# Mutating a minibinder against a Lactobacillus GGDEF protein

The target is a GGDEF domain-containing protein from Lactobacillus kalixensis.

Target sequence: MFSWSYVLVFFLGTTFTILAEFQRMHSERDKDERMAKLHYESIRDDLTGLLNFRAFDKEINSLSHDVQDNDTFIGVLDIDHFKKINDTYGHLNGNIILSDFSKRLRADIHYNFDPHCAVYRFGGDEFSFVISTSKPQNMIDLLQKFENYYKTHPVTISNGTKVTFSFSCGITRHLVGETYNKALERADKLVYQAKKNGRGQIVVDDYLKEKTNNNNIDH

Starting binder: MKKFFAELMLGEMAEDIAYVPGMSDEEKQKAFKNLEKMAEKNLGMSKEEIKALFKKLKKEGKLPKNLKV

Folding the sequences together gives this model.
Amino acid sequence: MFSWSYVLVFFLGTTFTILAEFQRMHSERDKDERMAKLHYESIRDDLTGLLNFRAFDKEINSLSHDVQDNDTFIGVLDIDHFKKINDTYGHLNGNIILSDFSKRLRADIHYNFDPHCAVYRFGGDEFSFVISTSKPQNMIDLLQKFENYYKTHPVTISNGTKVTFSFSCGITRHLVGETYNKALERADKLVYQAKKNGRGQIVVDDYLKEKTNNNNIDH
Amino acid sequence: MKKFFAELMLGEMAEDIAYVPGMSDEEKQKAFKNLEKMAEKNLGMSKEEIKALFKKLKKEGKLPKNLKV
């Protein structure tokens, strides 16, 4: 026959063990969720929600090696005359333009190249992307359409004024064995050339000139 | 952990469709339908979870108000 003392001790011990295990499972789930949120926030630009420079250093190797036979391309974009936009319309409206530009840039690239792409803001009016593709002509065509989009689709700022603008873009292939910072530097030099050529255009490296119909096309 | 990332990925993809330059309302609606199918198949989300997220994003002004979800 059972001792009622043993029955009571057994139920209390079993209940405590079940409750402790349940609490442990919840605590670990909450920790994992909090760590994931902190990581997400640490790699994102606060204004735009685009990836930041930390994300570039961390994520670039996994992205660029996901698909065999793809080349990896690195682009840099600067909004033309952004200081003048801020001087004319104020910093708050400059941020509206940055937010609209970043959302549409990300959307355009992600919709056409996900999951083999990433879009970044490193600061100011400078944006970057990485695209892994076997079809570089499609990438160039996309960015040319995006350049033309803002010429006919102005951004509406806080007082209802419609602002048009352009950007200068440089695109290069990442070379096997080079650092991604070196490819970024090369893309920056191509942006500088785009600015010297009159802005509002895409300048590409010699590889892309040969592989595509884009030979510093005027806009 | 997987749910958190699945909802983040789906939310970003949905916002991207809303902002694709030059996409018509009909093209957006088709793209959202395709996104729902992908999320169910590849992200392991139920139809109810997907609809709840899209309704939340519509309330936040991040998706078109005329979008049927």

All structures and binding effects here are predictions from scoring modelled interfaces, not measurements.

## Trial 1: F5Y/E15D/Y19R

In the binder's first helix, F5 rests on target A36, E15 grazes target R106, and Y19 lies against target K103 and R104. What happens with an added hydroxyl, a shorter acid and an arginine?

Computed binding goes down sharply, and the starting design remains the running best. No reliable pose emerges. Arginine beside two positive target residues may be repelled, though any of the mutations could contribute.

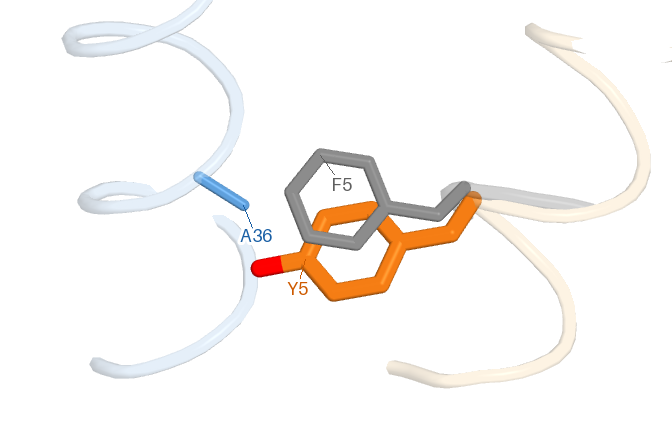
F5Y beside target A36, with the old side chain gray, the new one orange and the target blue. Dashes in these pictures mark polar contacts in a single prediction; only those that persist from model to model count as bonds in the text.

## Trial 2: I17L/V20I

Binder I17 and V20 both touch target Y111, and V20 also meets target A107. How do other greasy side chains fare here?

The variant is far inferior by the score and cannot be placed with confidence. Both swaps preserve hydrophobicity, so shape may matter at this patch.

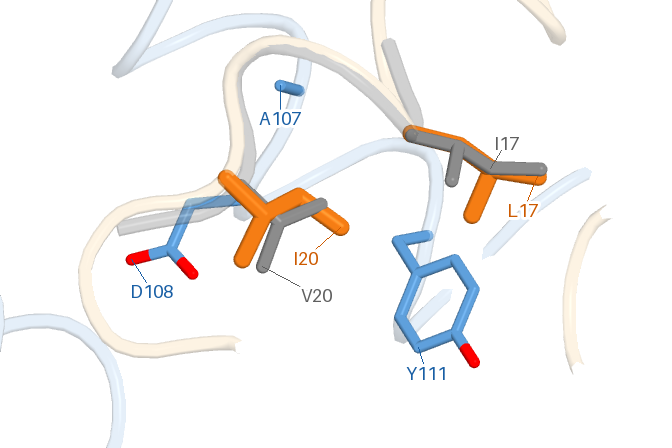
V20I and I17L near target A107, D108 and Y111.

## Trial 3: L8I/D16E/V20E

Binder L8 leans on target Y40, D16 bonds with target R106 and H110, and V20 covers target A107 and Y111. What do an isoleucine and two glutamates do?

Computed binding drops steeply, leaving the pose uncertain. Burying a charge at position 20 is one plausible cost.

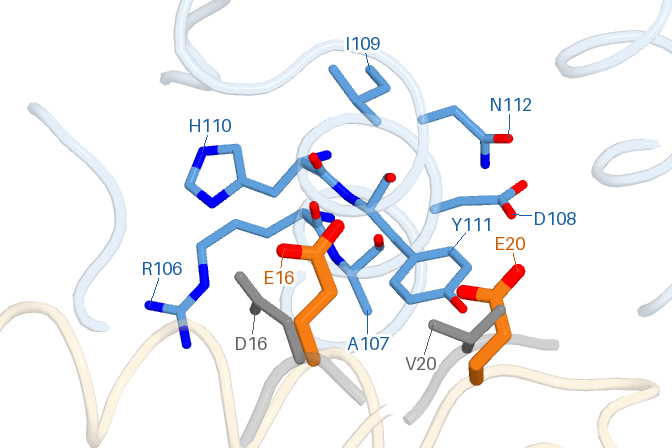
D16E and V20E with target residues including R106, A107, H110 and Y111.

## Trial 4: F5Y/M23R

Binder F5 contacts target A36, while M23, in a loop, contacts target Y111. What if both become more polar?

By the score, the result is much inferior. Without a dependable pose, contacts cannot explain the loss.

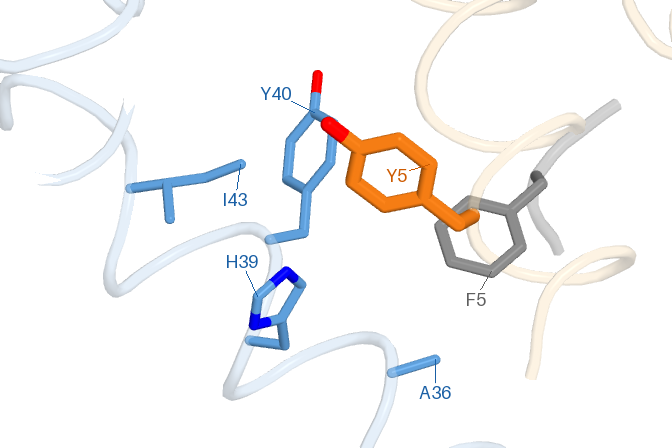
F5Y with target A36, H39, Y40 and I43.

## Trial 5: F4Y/E12D

Binder F4 sits against target A36 and K37. Binder E12 hydrogen-bonds to target Y40 and forms a salt bridge with target R44. What comes of adding a hydroxyl to the ring and shortening the acid?

Computed binding falls a long way, and the placement is unresolved. Aspartate may be too short to reach glutamate's partners, but its effect is not isolated.

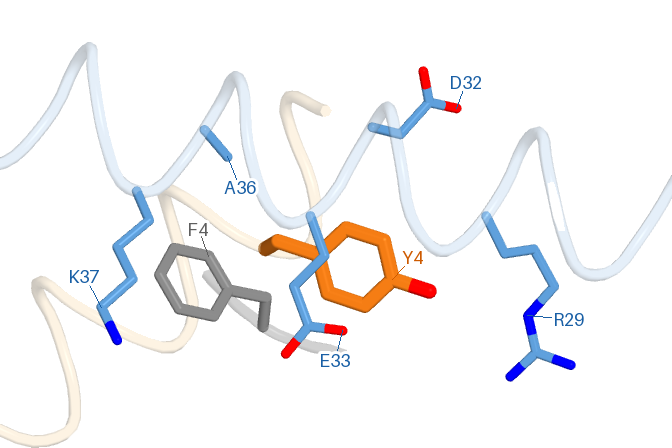
F4Y among target residues including E33, A36 and K37.

## Trial 6: L8S/E15D

Binder L8 meets target Y40, and E15 only brushes target R106. Does trimming both make a difference?

The trimmed design is far inferior by the score, with no trustworthy pose. Small, polar serine may be a poor partner for the target's aromatic ring.

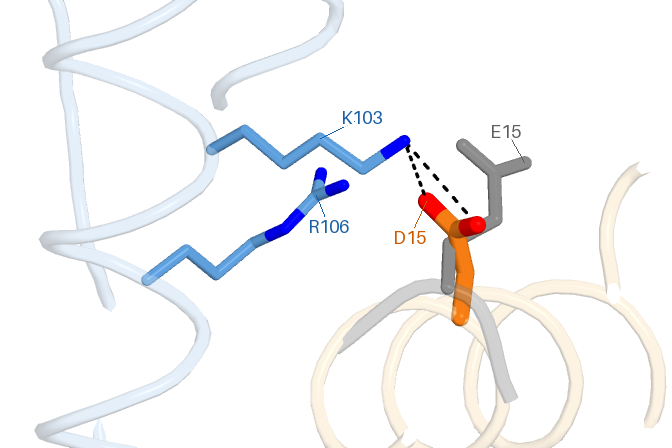
E15D near target K103 and R106.

## Trial 7: F4D/I17T

Binder F4 lies on target A36 and K37, and I17 on target Y111. How does the design respond to smaller, polar replacements?

Computed binding goes down heavily. The pose is in doubt, but losing hydrophobic surface at two separate patches is a reasonable explanation.

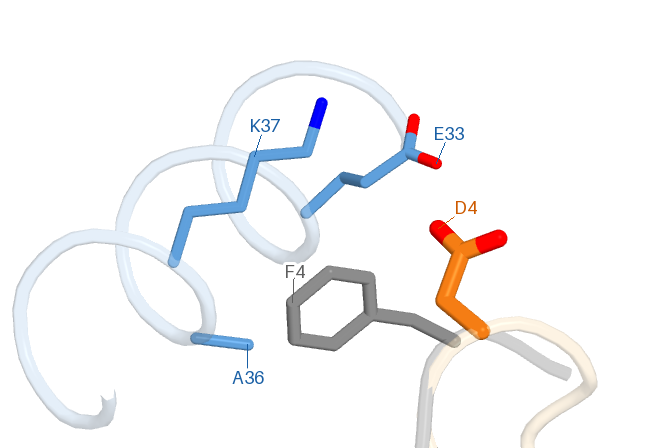
F4D beside target E33, A36 and K37.

## Trial 8: E15L/Y19F/A31V

Binder Y19 presses against target K103 and R104. Binder E15 skims target R106, and A31, in the second helix, skims target Y111. What if all three become more hydrophobic?

This combination is greatly inferior by the score. No clear arrangement emerges to show whether the lost charge, lost hydroxyl or added bulk matters.

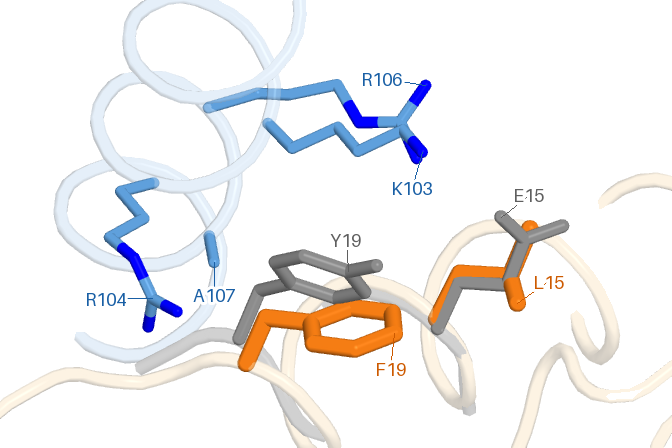
Y19F and E15L with target K103, R104, R106 and A107.

## Trial 9: L8Y/P21A

Binder L8 touches target Y40, while loop residue P21 nestles among target R104, D108, F146 and Y149. What follows from enlarging the first and shrinking the second?

Computed binding declines sharply, and the binder has no convincing placement. Tyrosine might crowd its neighbor, or alanine might leave the loop's site underfilled.

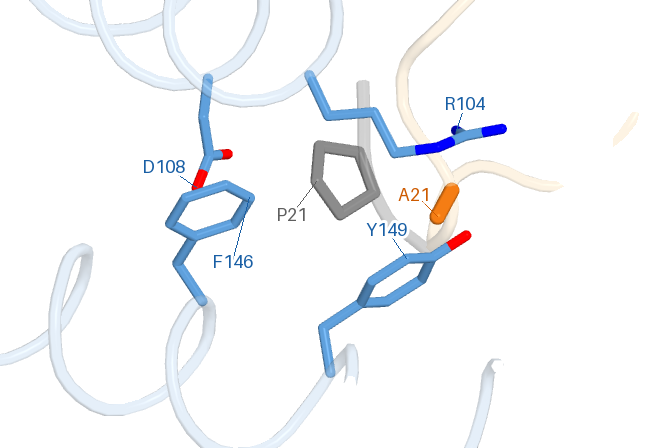
P21A amid target R104, D108, F146 and Y149.

## Trial 10: A31W

Binder A31 only just reaches target Y111. What does a much larger side chain do there?

Tryptophan alone makes the design far inferior by the score. The pose is unreliable, but there may be too little room for its rings.

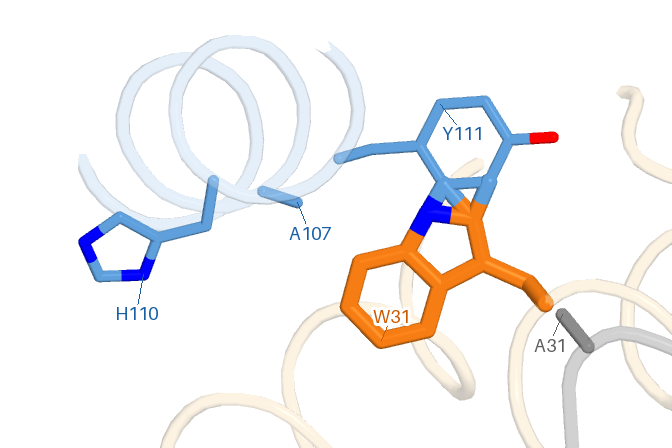
A31W near target A107, H110 and Y111.

## Trial 11: M1I/D16M

Binder M1 touches target D32 and A36. Binder D16 pairs with target R106 and H110 but also sits near the like-charged target D114. How do isoleucine and an uncharged methionine compare?

Computed binding goes far down, with no settled pose. The acid's bonds may be worth more than any repulsion it suffers, although M1I could share the blame.

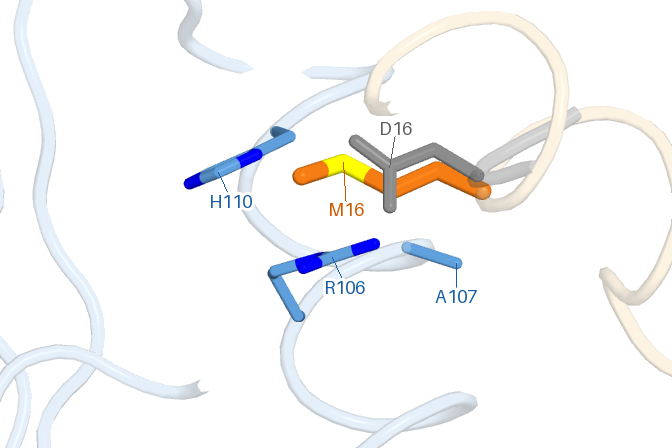
D16M beside target R106, A107 and H110.

## Trial 12: F5E

Binder F5 sets its large ring against the small target A36. What happens when it becomes an acid?

Computed binding goes up, and F5E joins the running best. Binder E5 makes no consistent target contact, while F4 gains one with target E33 and M1 leaves target D32. The ring appears dispensable, and glutamate may better suit an exposed spot near the start of a helix.

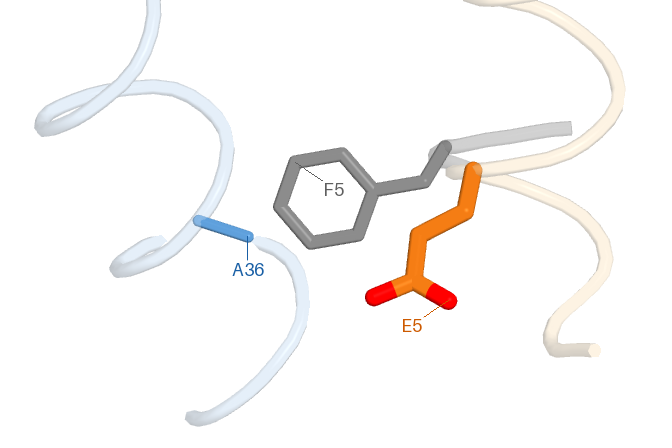
F5E with target A36.

## Trial 13: A6K/L8V/E40M

Binder L8 rests on target Y40, whereas A6 and E40, in the binder's first and second helices, have no lasting target contact. What does changing all three bring?

The design is superior by the score, and all three mutations carry forward. Binder V8 still meets target Y40, and binder K6 and M40 remain without steady partners. Binder K2 now touches target D32, while K3 and F4 gain backbone hydrogen bonds to target E33, replacing F4's packing there. The start of the helix may be better seated, but no single mutation can take the credit.

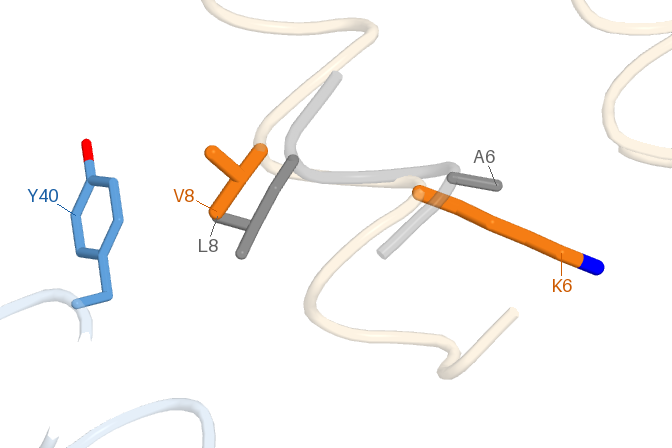
L8V and A6K with target Y40.

## Trial 14: D16S/K62R

Binder D16 has a salt bridge to target R106, a hydrogen bond to target H110 and contact with target A107. Binder K62, in a loop, grazes target K103. What do serine and arginine change?

Computed binding goes down. Binder S16 keeps only the contact with target A107, and R62 grazes as lysine did. Binder E12 also loses its packing against target R106, and E15 its contact and salt bridge with target K103. Removing the acid probably loosens this charged network, though D16S is not tested alone.

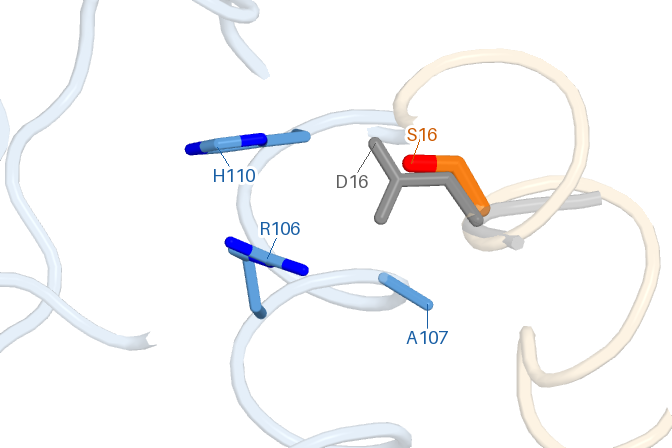
D16S near target R106, A107 and H110.

## Trial 15: P21V

Binder P21 sits among target R104, D108, F146 and Y149. How does valine compare?

Computed binding is about level, so the running best keeps proline. Binder V21 loses target R104 and F146 but gains a backbone hydrogen bond to target D108, which binder V20 now touches too. Valine has the backbone NH that proline lacks, and the new bond may offset the lost packing.

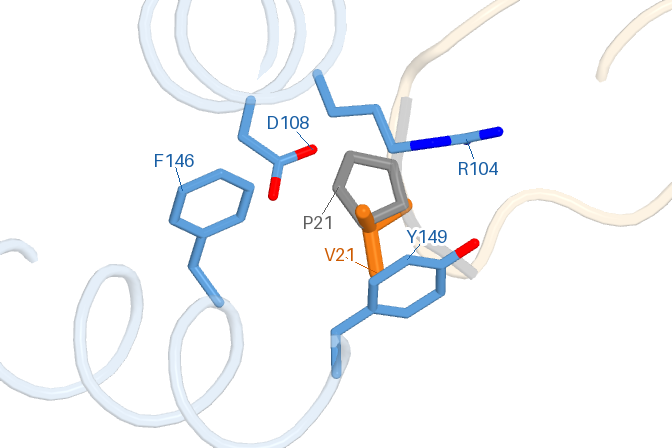
P21V among target R104, D108, F146 and Y149.

## Trial 16: F4Y/Y19D/V20A

Binder F4 now contacts target E33, A36, K37 and Y40. Binder Y19 lies along target K103 and R104, and V20 against target A107 and Y111. What if the first gains a hydroxyl and the others shrink?

The variant is far inferior by the score, and its pose is uncertain. Aspartate complements the nearby positive charges, but perhaps that cannot repay the packing surface removed at positions 19 and 20.

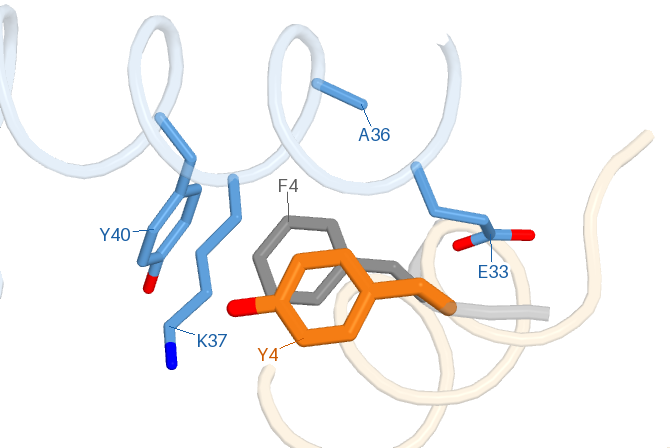
F4Y beside target E33, A36, K37 and Y40.

## Trial 17: F4H/E12S/G22A

Binder F4 spans the target helix from E33 to Y40, E12 engages target Y40, R44 and R106, and G22 brushes target Y149. How do histidine, serine and alanine fare?

Computed binding goes down steeply. Neither binder H4 nor S12 holds a steady target contact, while A22 still brushes target Y149. Binder K2, K3 and V8 lose their contacts too, suggesting that F4, E12 or both anchor this end of the helix.

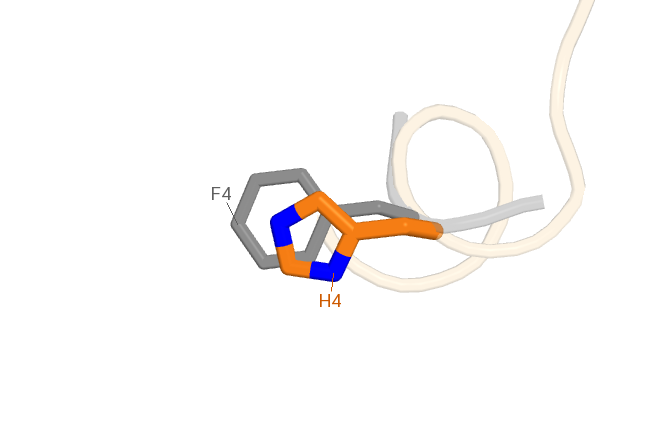
F4H, with no target residue close enough to be drawn.

## Trial 18: K2S/P21T

Binder K2 touches target D32, and P21 still sits among target R104, D108, F146 and Y149. What does a hydroxyl-bearing residue at each position do?

The pair is superior by the score and enters the running best. Binder T21 loses target F146 but keeps the other contacts, and hydrogen-bonds to target D108 through both backbone and side chain. Binder S2 only skims target E33 and A36, E5 gains contact with target A36, and E12 loses its hydrogen bond to target Y40. Since similarly shaped valine makes little difference, threonine's hydroxyl is a plausible contributor, but so is K2S.

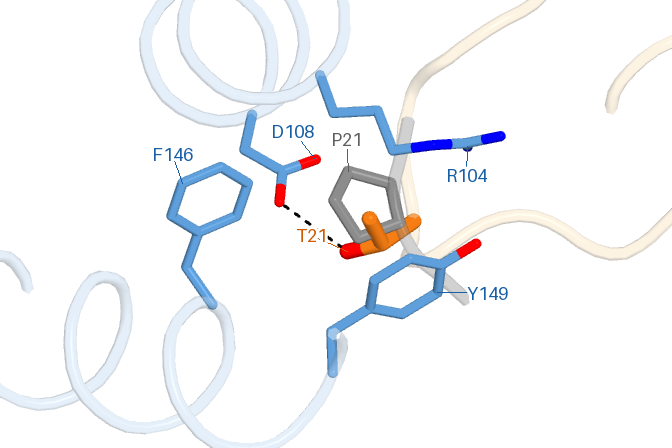
P21T with target R104, D108, F146 and Y149.

## The final design: K2S/F5E/A6K/L8V/P21T/E40M

The design from trial 18 is the overall best. It is far superior to the start by the score, and its interface is predicted with confidence.

Final binder: MSKFEKEVMLGEMAEDIAYVTGMSDEEKQKAFKNLEKMAMKNLGMSKEEIKALFKKLKKEGKLPKNLKV

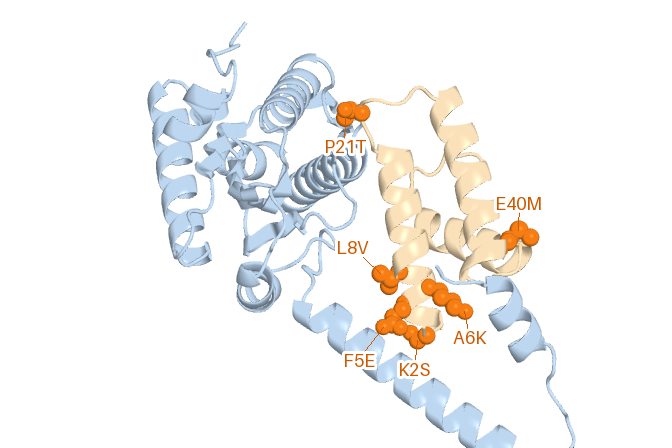
The final complex, with the target pale blue, the binder pale orange and side chains that differ from the start as orange spheres.

## What this target wants from a binder

The predictions favor a binder helix with phenylalanine at position 4 against target A36, K37 and Y40, and a compact hydrophobic residue at 8 against target Y40. Further along, they favor acids: binder E12, E15 and D16 all form salt bridges with target R106, while E12 also reaches target R44 and D16 target H110.

Around the following loop, the favored design keeps binder Y19 on target K103 and R104, and hydrophobic V20 and M23 on target Y111. Position 21 suits a small residue that can donate hydrogen bonds to target D108.

Single mutations support glutamate over phenylalanine at binder position 5 and warn against tryptophan at 31. The predictions also disfavor designs that replace binder F4, E12, E15, D16, I17, Y19 or V20, even conservatively, although those mutations always come with others, so their individual costs remain uncertain.